Substitutions in a minibinder against a Psychroflexus PepSY-like protein

The surface the binder covers is a set of strands and loops rich in aspartate and glutamate, along with a hydrophobic stretch near the target's N terminus. The target is a putative beta-lactamase-inhibitor-like PepSY-like domain-containing protein from Psychroflexus, possibly a single domain of it, and the binder has 71 residues in three helices. All structures and binding changes here are computed, and none is confirmed by measurement.

Target sequence: MKKITLLLCAILVTLSSCSDDDDNTNQVLLTESEIPTAITTYVNTYFADNTIDRAVKDMDNNTIEYDIYLSGNFTLEFNADYEIIDIDGVTALPDSVIPPAILMYVNENYPQQFIKGWELEMDYQQVELNNNIEIEFTMTGEFIRVD

Starting binder: QPPLSADERAFLILRRLFEAGLRPEGPGSPLMRAYRAALRVVKNSGPDEEGREAVRRLRRNFRRLLRRAAQ

The predicted pose of the binder on its target:
């Protein structure tokens, strides 16, 4: 475990220049009317006190994702089906966006901390606390491990 | 051309590990450990706002890499 971490860090430090592969990624700034309704509904439901400052549609060859920048320094990320996959903040996320089992676990085991980030991976969820501890949970909200 | 950002350099390494045959076979797998280490390095590569943006970009590119593998 430490050997792979040290190797990656050493590689990153020694890679001062790499040939850039042209990526077929395009980013488009969306006007208010161009933001998918499912996304604006999510924001109005769970971030009712925040406004949308920017909305970006990120298009790669075969995938679409949306970045939504809110007042209060929250960033939301949605997939092509308009499902939330990442919530990033510097202050506490609303309790309503955190699955109850995860919220309960964090409140019981880290009562002095708050959740400032949540992300969906392929087969698990992860939260980040304000002290930068990251915790992995199953898709049903059961604790897996601390990173 | 502008120099590669920290997240771009990290992604190239992760992509090369993937091309060498490493796969995300569980959270403790070598590829996933390298990914988490890369996220920490990238997060600390600049001021808080730049670090958070760089992390988001790395996570996006890694998701796209893995999604292609799952097809």
């Amino acid at each position: 475990m430490k050997k792979i971490t040290l190797l990656l860090c050493a590689i990153l430090v020694t890679l001062s220049s790499c040939s850039d592969d042209d990526d077929n990624t395009n980013q488009v700034l969306l006007t208010e009317s161009e933001i998918p309704t499912a996304i604006t509904t999510y924001v109005n439901t769970y971030f009712a006190d925040n406004t949308i400052d920017r909305a970006v549609k990120d298009m790669d060859n075969n995938t679409i994702e949306y970045d939504i920048y809110l007042s209060g320094n929250f960033t939301l990320e949605f997939n092509a089906d308009y499902e939330i996959i990442d919530i990033d903040g510097v202050t506490a996320l609303p309790d309503s966006v955190i699955p109850p089992a995860i919220l309960m676990y964090v409140n019981e085991n880290y009562p002095q901390q708050f959740i400032k980030g949540w992300e969906l991976e392929m087969d698990y969820q992860q939260v980040e606390l304000n002290n930068n501890i990251e915790i992995e949970f199953t898709m049903t909200g059961e604790f897996i491990r601390v990173d | 051309q502008p120099p590669l950002s920290a997240d771009e350099r990290a992604f190239l390494i992760l992509r090369r590990l993937f091309e060498a045959g490493l796969r995300p076979e569980g959270p403790g797998s070598p590829l996933m450990r390298a990914y988490r280490a890369a996220l920490r390095v990238v997060k600390n590569s600049g001021p808080d706002e730049e670090g958070r943006e760089a992390v988001r970009r790395l996570r996006r590119n890694f998701r796209r890499l893995l999604r292609r593998a799952a097809q």

At the start, binder helix 1 and part of helix 2 rest on the hydrophobic stretch, while helix 3 lays arginines across the acidic strands. Each trial modifies the template, meaning the best design so far, and only a predicted improvement replaces it.

Trial 1 is R to F at position 60, in helix 3, where the arginine forms salt bridges with target D58, E65, D67 and E77. Against the template, the variant loses heavily on predicted affinity. No reliable bound arrangement emerges. In this setting, a neutral ring probably cannot make up for the lost charge pairing.

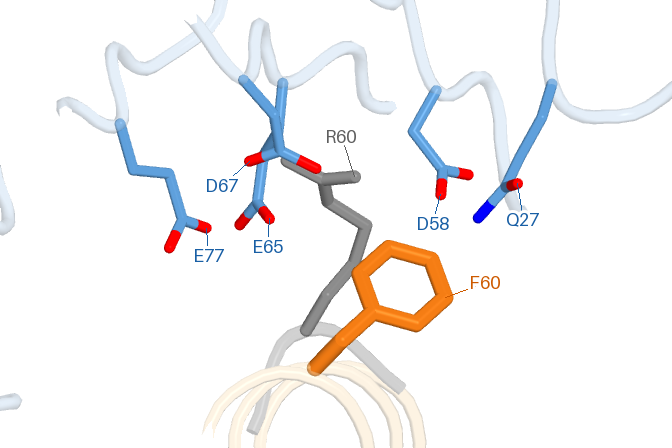
R to F at position 60, with the old side chain gray, the new one orange, and target D58, E65, D67 and E77 blue. In every panel, a dashed line is a polar contact in that particular model; the text counts only contacts that most of the models share.

Trial 2 combines R to Y at position 33 and R to H at position 59. Binder R33, in helix 2, grazes target I4, while R59, in helix 3, pairs with target D86 and E119. In this mutant, predicted binding is greatly diminished, and the binder's placement is uncertain. Histidine, shorter and mostly neutral, may fail to keep the salt bridges, though either substitution could be responsible.

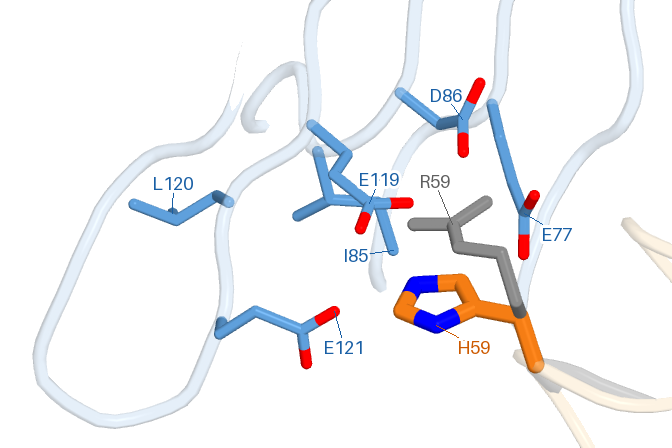
R to H at position 59, overlaid on the template's pose, near target D86 and E119.

Trial 3 combines L to F at position 12 and R to N at position 64. Binder L12, in helix 1, rests against target C18. Binder R64, in helix 3, pairs with target D58, lies against D60 and hydrogen-bonds to T63. Introducing both sharply lowers predicted affinity, and the new contacts cannot be assigned. Lost charge and reach at 64, or crowding at 12, could explain it.

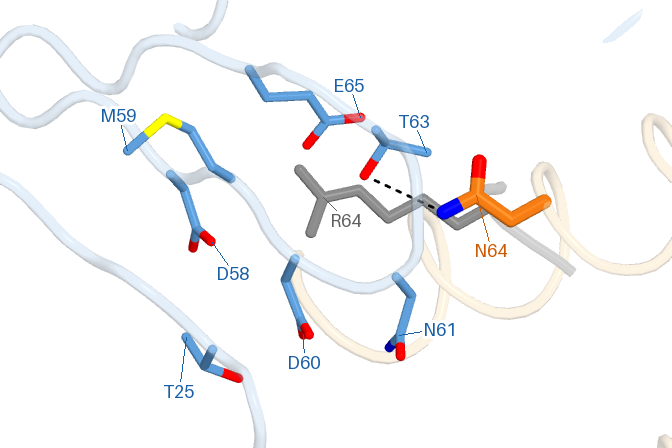
R to N at position 64, near target D58, D60 and T63.

Trial 4 combines V to A at position 41 and E to M at position 53. Binder V41, in helix 2, touches target L12, and E53, in helix 3, lies against target Y69 and hydrogen-bonds to it. Relative to the template, predicted binding persists about unchanged, so neither is kept. Neither new residue holds a steady contact. The binder shifts, giving up packing against target I11 and C18, while its R64 gains a salt bridge to target E65, perhaps offsetting the losses.

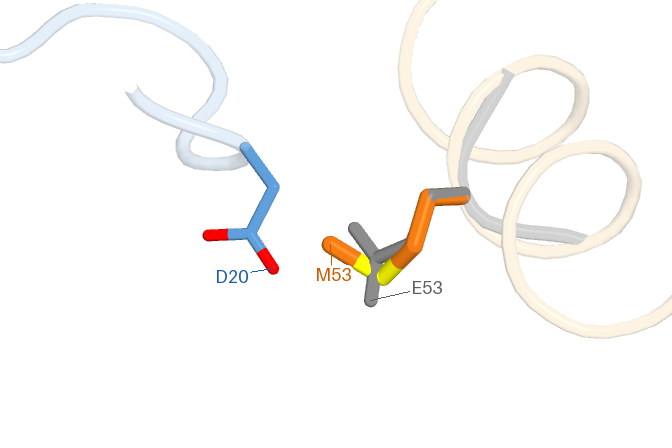
E to M at position 53, with the old binder overlaid on the new pose and target D20 drawn.

Trial 5 is E to Y at position 53, again replacing the partner of target Y69. Against the template, the variant loses on predicted affinity, and its pose is unresolved. Since methionine is tolerated in trial 4, the ring's bulk seems a likelier cause than the missing glutamate alone.

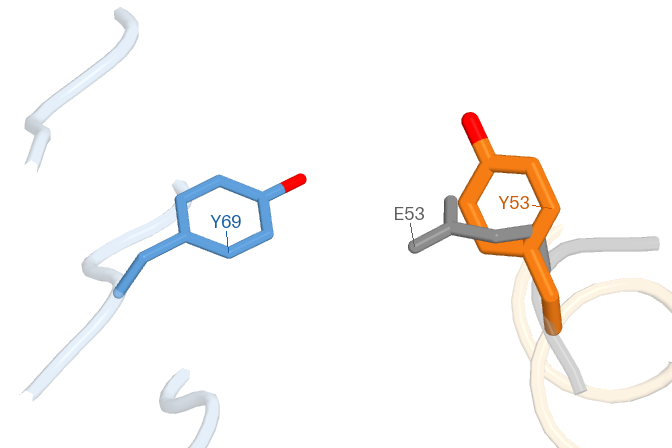
E to Y at position 53, beside target Y69.

Trial 6 combines Y to R at position 35 and R to A at position 67. Binder Y35, in helix 2, brushes target E121, while R67, in helix 3, touches target T63 and pairs with E65. In this mutant, predicted binding is enhanced, and both substitutions enter the template. R35 forms a salt bridge with target E121, and A67 only skims T63. Elsewhere, binder P27 settles against target Y124 and binder R59 reaches target E77, while some packing against target I11 and C18 goes. A positive charge beside an acidic loop plausibly helps, but the two effects cannot be separated.

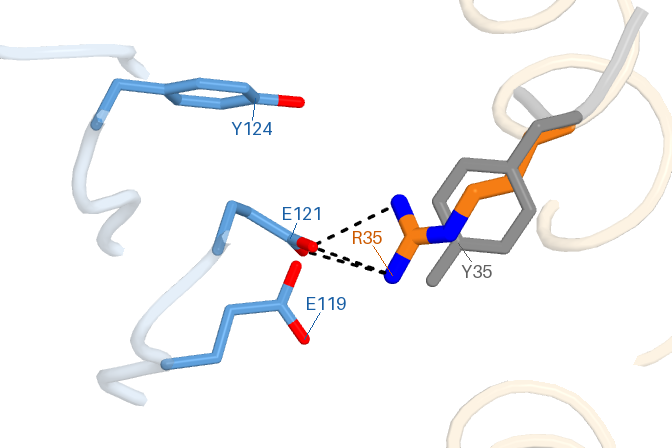
Y to R at position 35, near target E119, E121 and Y124.

Trial 7 applies R to F at position 60 to the new template, where the arginine still bridges target D58, E65, D67 and E77. Introducing it greatly lowers predicted affinity, leaving no dependable pose. The changes at 35 and 67 apparently do not compensate for those salt bridges.

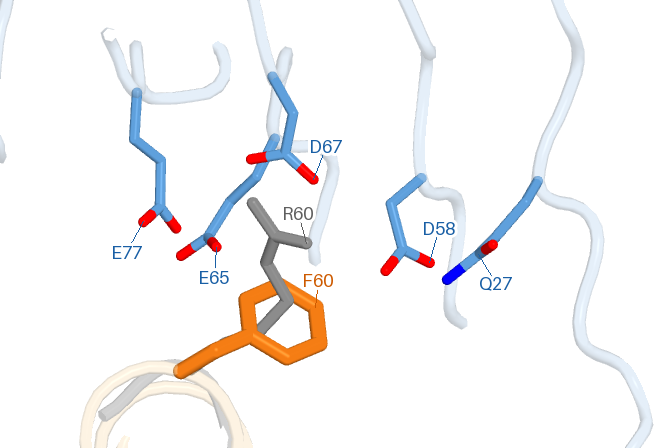
R to F at position 60, among target D58, E65, D67 and E77.

Trial 8 is L to F at position 22, in the loop after helix 1, where leucine has no lasting target contact. Relative to the template, predicted binding deteriorates badly, and the complex is poorly defined. Contacts do not explain this; the leucine may support the binder's own fold.

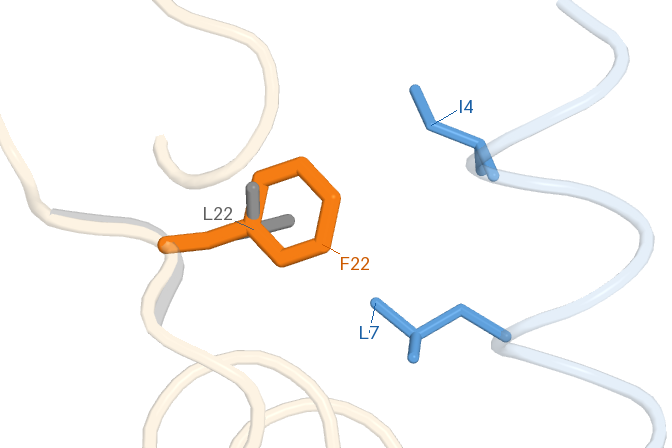
L to F at position 22, overlaid on the template's pose, near target I4 and L7.

Trial 9 combines A to S at position 20 and L to D at position 22. Binder A20, in helix 1, grazes target L7, and L22 has no steady partner. Against the template, the variant loses by a wide margin on predicted affinity. Neither new residue engages the target. The binder moves, gaining contacts with target L15, C18 and Y124, while helix 3 loses packing against target Y69 and E77 and a hydrogen bond to the N73 backbone. The added polarity may disturb how the helices sit together.

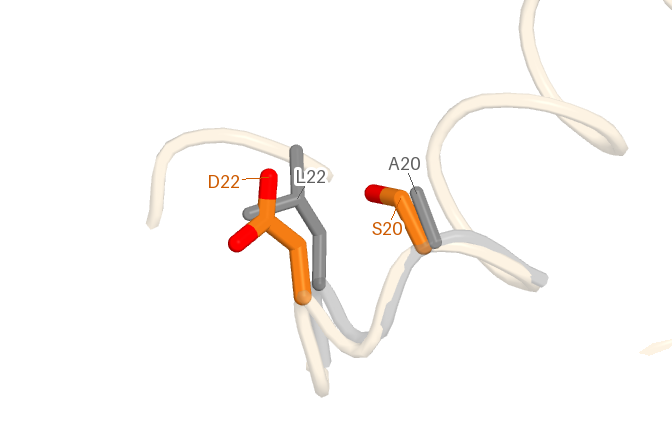
L to D at position 22 and A to S at position 20, with the old binder overlaid on the new pose and no target residue near enough to draw.

Trial 10 combines R to Y at position 15 and Q to H at position 71. Binder R15, in helix 1, lightly touches target C18 and D21, and the terminal Q71 hydrogen-bonds to target N62. In this mutant, predicted binding is severely diminished, with no trustworthy placement. Reduced positive charge may contribute, but such modest contacts hardly explain so large a drop.

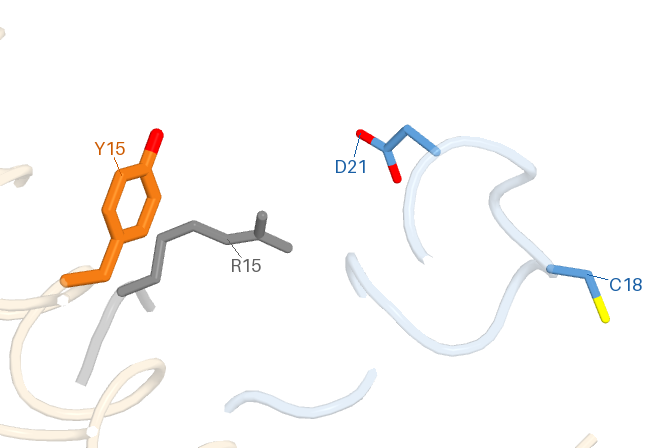
R to Y at position 15, near target C18 and D21.

Trial 11 is R to Y at position 60, replacing the partner of target D58, E65, D67 and E77. Introducing tyrosine steeply lowers predicted affinity, and no clear pose results. Its hydroxyl can hydrogen-bond to a carboxylate, but here that seems a poor exchange for salt bridges.

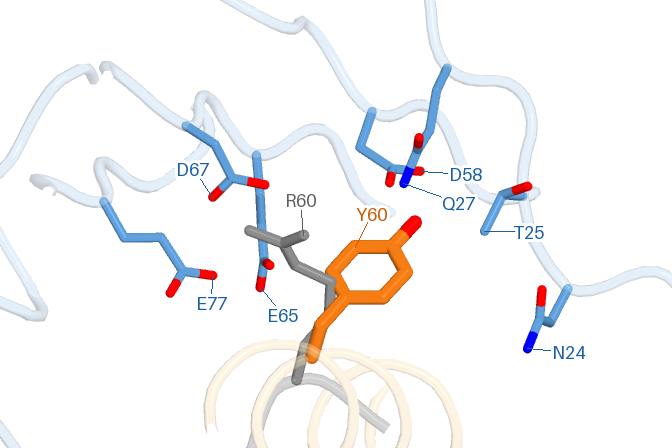
R to Y at position 60, among target D58, E65, D67 and E77.

Trial 12 combines A to K at position 20 and A to L at position 67. These alanines just reach target L7 and T63, respectively. Relative to the template, predicted binding deteriorates sharply, and the new contacts are uncertain. Lysine may sit poorly by the hydrophobic stretch, or leucine may suit the polar surroundings of target T63 badly.

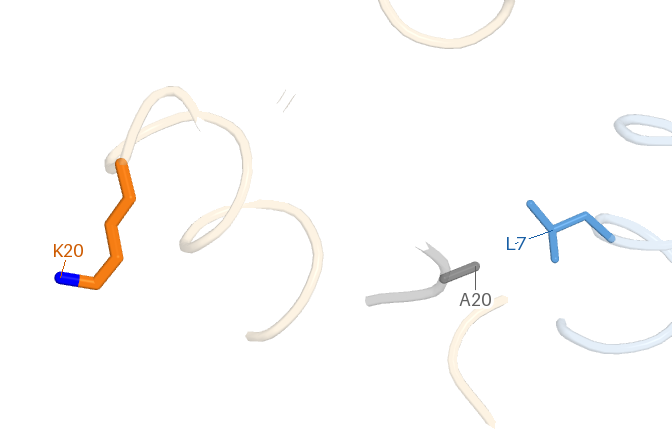
A to K at position 20, overlaid on the template's pose, near target L7.

Trial 13 is E to D at position 49, early in helix 3, where glutamate makes no consistent target contact. Against the template, the variant wins on predicted affinity and is carried forward. D49 lightly touches target N73, and binder R56 takes over from R59 in pairing with target E77. Charge is unchanged, so the shorter side chain may seat this end of the helix better, though the direct contact is slight.

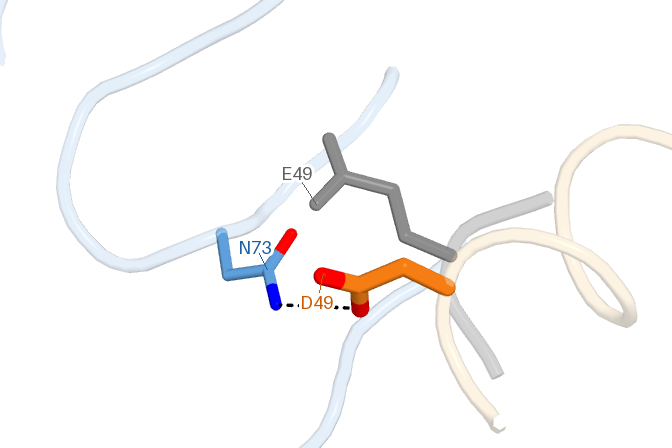
E to D at position 49, beside target N73.

Trial 14 combines P to A at position 27 and R to F at position 59. Binder P27, in a loop, rests on target Y124 and E136, while R59 bridges target D86 and E119. In this mutant, predicted binding is greatly diminished, and no settled pose appears. A looser loop or lost charge pairing could be the cause. As in trial 2, the effect of removing R59 is not isolated.

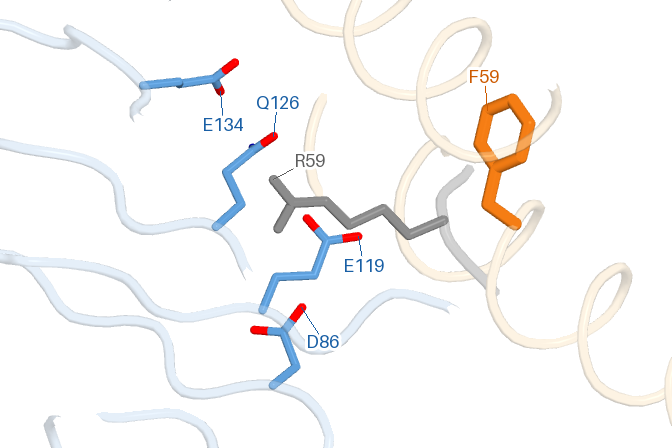
R to F at position 59, overlaid on the template's pose, near target D86 and E119.

Trial 15 is R to F at position 60, now with D49 in the template and the arginine still paired with target D58, E65, D67 and E77. Introducing it drastically lowers predicted affinity, again without a reliable pose. This template, too, appears to depend on those salt bridges.

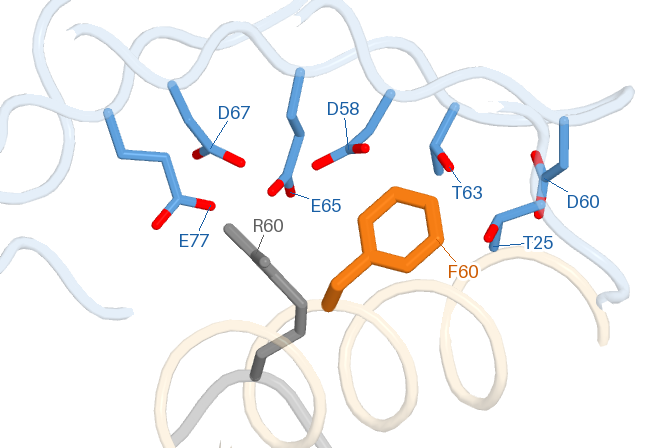
R to F at position 60, near target D58, T63, E65, D67 and E77.

Trial 16 combines V to A at position 55 and R to F at position 60, both in helix 3. Binder V55 has no steady target contact, and R60 bridges the same acidic cluster. Relative to the template, predicted binding improves, and both substitutions are kept. The pose shifts, and F60 lies against target D58, T63 and E65, while A55 holds no contact. Binder R36 trades its salt bridge with target D147 for ones with E119 and E121 and escapes the like charge of target R145, although binder R33 now approaches that residue.

Phenylalanine alone fares far worse on the same template, so its effect depends on position 55. The smaller alanine may let the helices repack into a pose that accommodates the ring. What alanine would do alone is unknown.

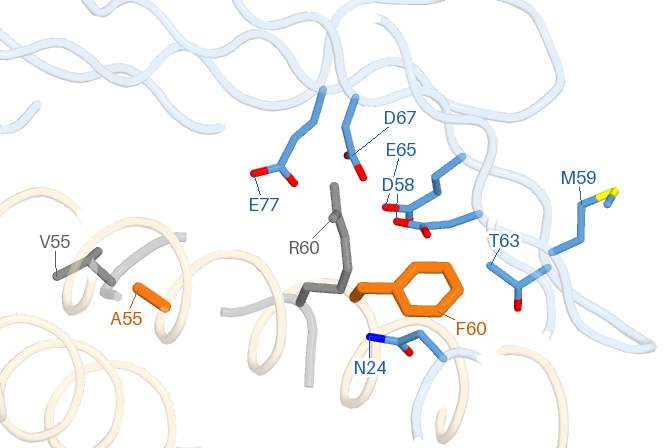
R to F at position 60 and V to A at position 55, with target D58, T63, E65, D67 and E77.

Trial 17 is R to K at position 36, in helix 2. The arginine pairs with target E119 and E121, hydrogen-bonds to Q126 and touches D147. Against the template, the variant loses on predicted affinity. K36 keeps the hydrogen bond but pairs with target E136 and D147 instead. Binder R40 loses its packing against target E134, while binder R68 gains a salt bridge to target D60. Charge alone seems insufficient: arginine's broad guanidinium group probably spans target E119 and E121 better.

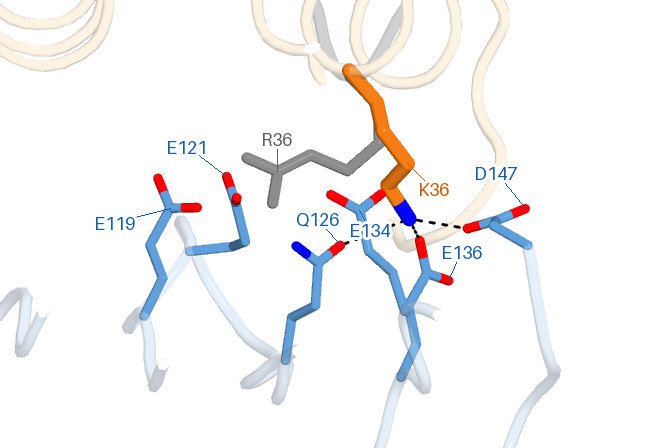
R to K at position 36, among target E119, E121, Q126, E136 and D147.

Trial 18 combines G to Y at position 26 and G to Y at position 28, in the loop before helix 2. Binder G26 skims target D123 and Y124, and G28 skims target R145. In this mutant, predicted binding is greatly diminished, and the binder cannot be placed with confidence. The loop may need glycine's backbone freedom, or lack room for the rings.

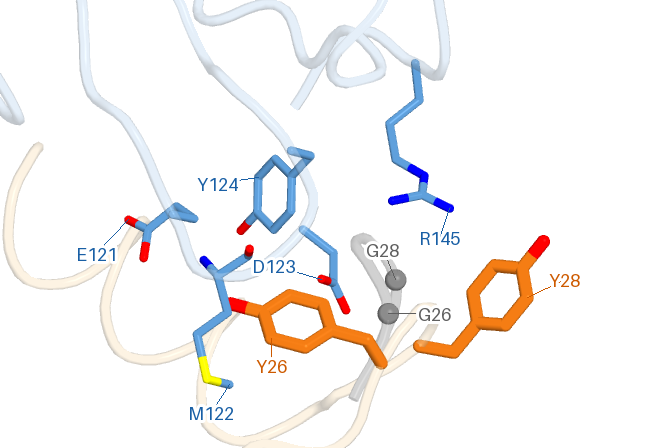
G to Y at positions 26 and 28, near target D123, Y124 and R145.

The best design comes from trial 16 and is predicted to bind far better than the start. It carries Y to R at position 35, E to D at position 49, V to A at position 55, R to F at position 60 and R to A at position 67.

Final binder: QPPLSADERAFLILRRLFEAGLRPEGPGSPLMRARRAALRVVKNSGPDDEGREAARRLRFNFRRLLARAAQ

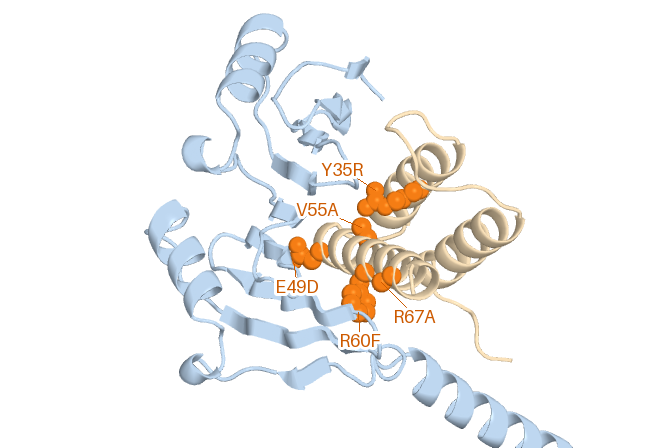
The final complex, with the target pale blue, the binder pale orange, and side chains that differ from the start as orange spheres.

The predictions favor a binder that meets the acidic strands with long, positive side chains. The final interface, modelled with confidence, no longer includes the target's hydrophobic N-terminal stretch. On helix 2, R35 and R36 pair with target E119 and E121, R40 with target E134, and K43 with target D88 and E128. On helix 3, R52 pairs with target D88, R56 with target D58 and D67, R59 with target E77 and D86, R63 with target E65 and E77, and R64 with target D60. Several of these roles rest on modelled contacts alone.

Around those charges, the favored binder has a short acid at 49 hydrogen-bonding to target N73, glutamate at 53 against target Y69, and loop prolines at 24 and 27 against target M122, Y124 and I144. Position 60 favors arginine over an aromatic ring while 55 is valine, but phenylalanine together with alanine at 55 does better still. The predictions disfavor lysine at 36, tyrosine at 53 and replacing the leucine at 22. With less certainty, because the substitutions come in pairs, they also argue against removing the arginines at 59 and 64, enlarging the alanine at 20, or putting bulky rings in place of the glycines at 26 and 28.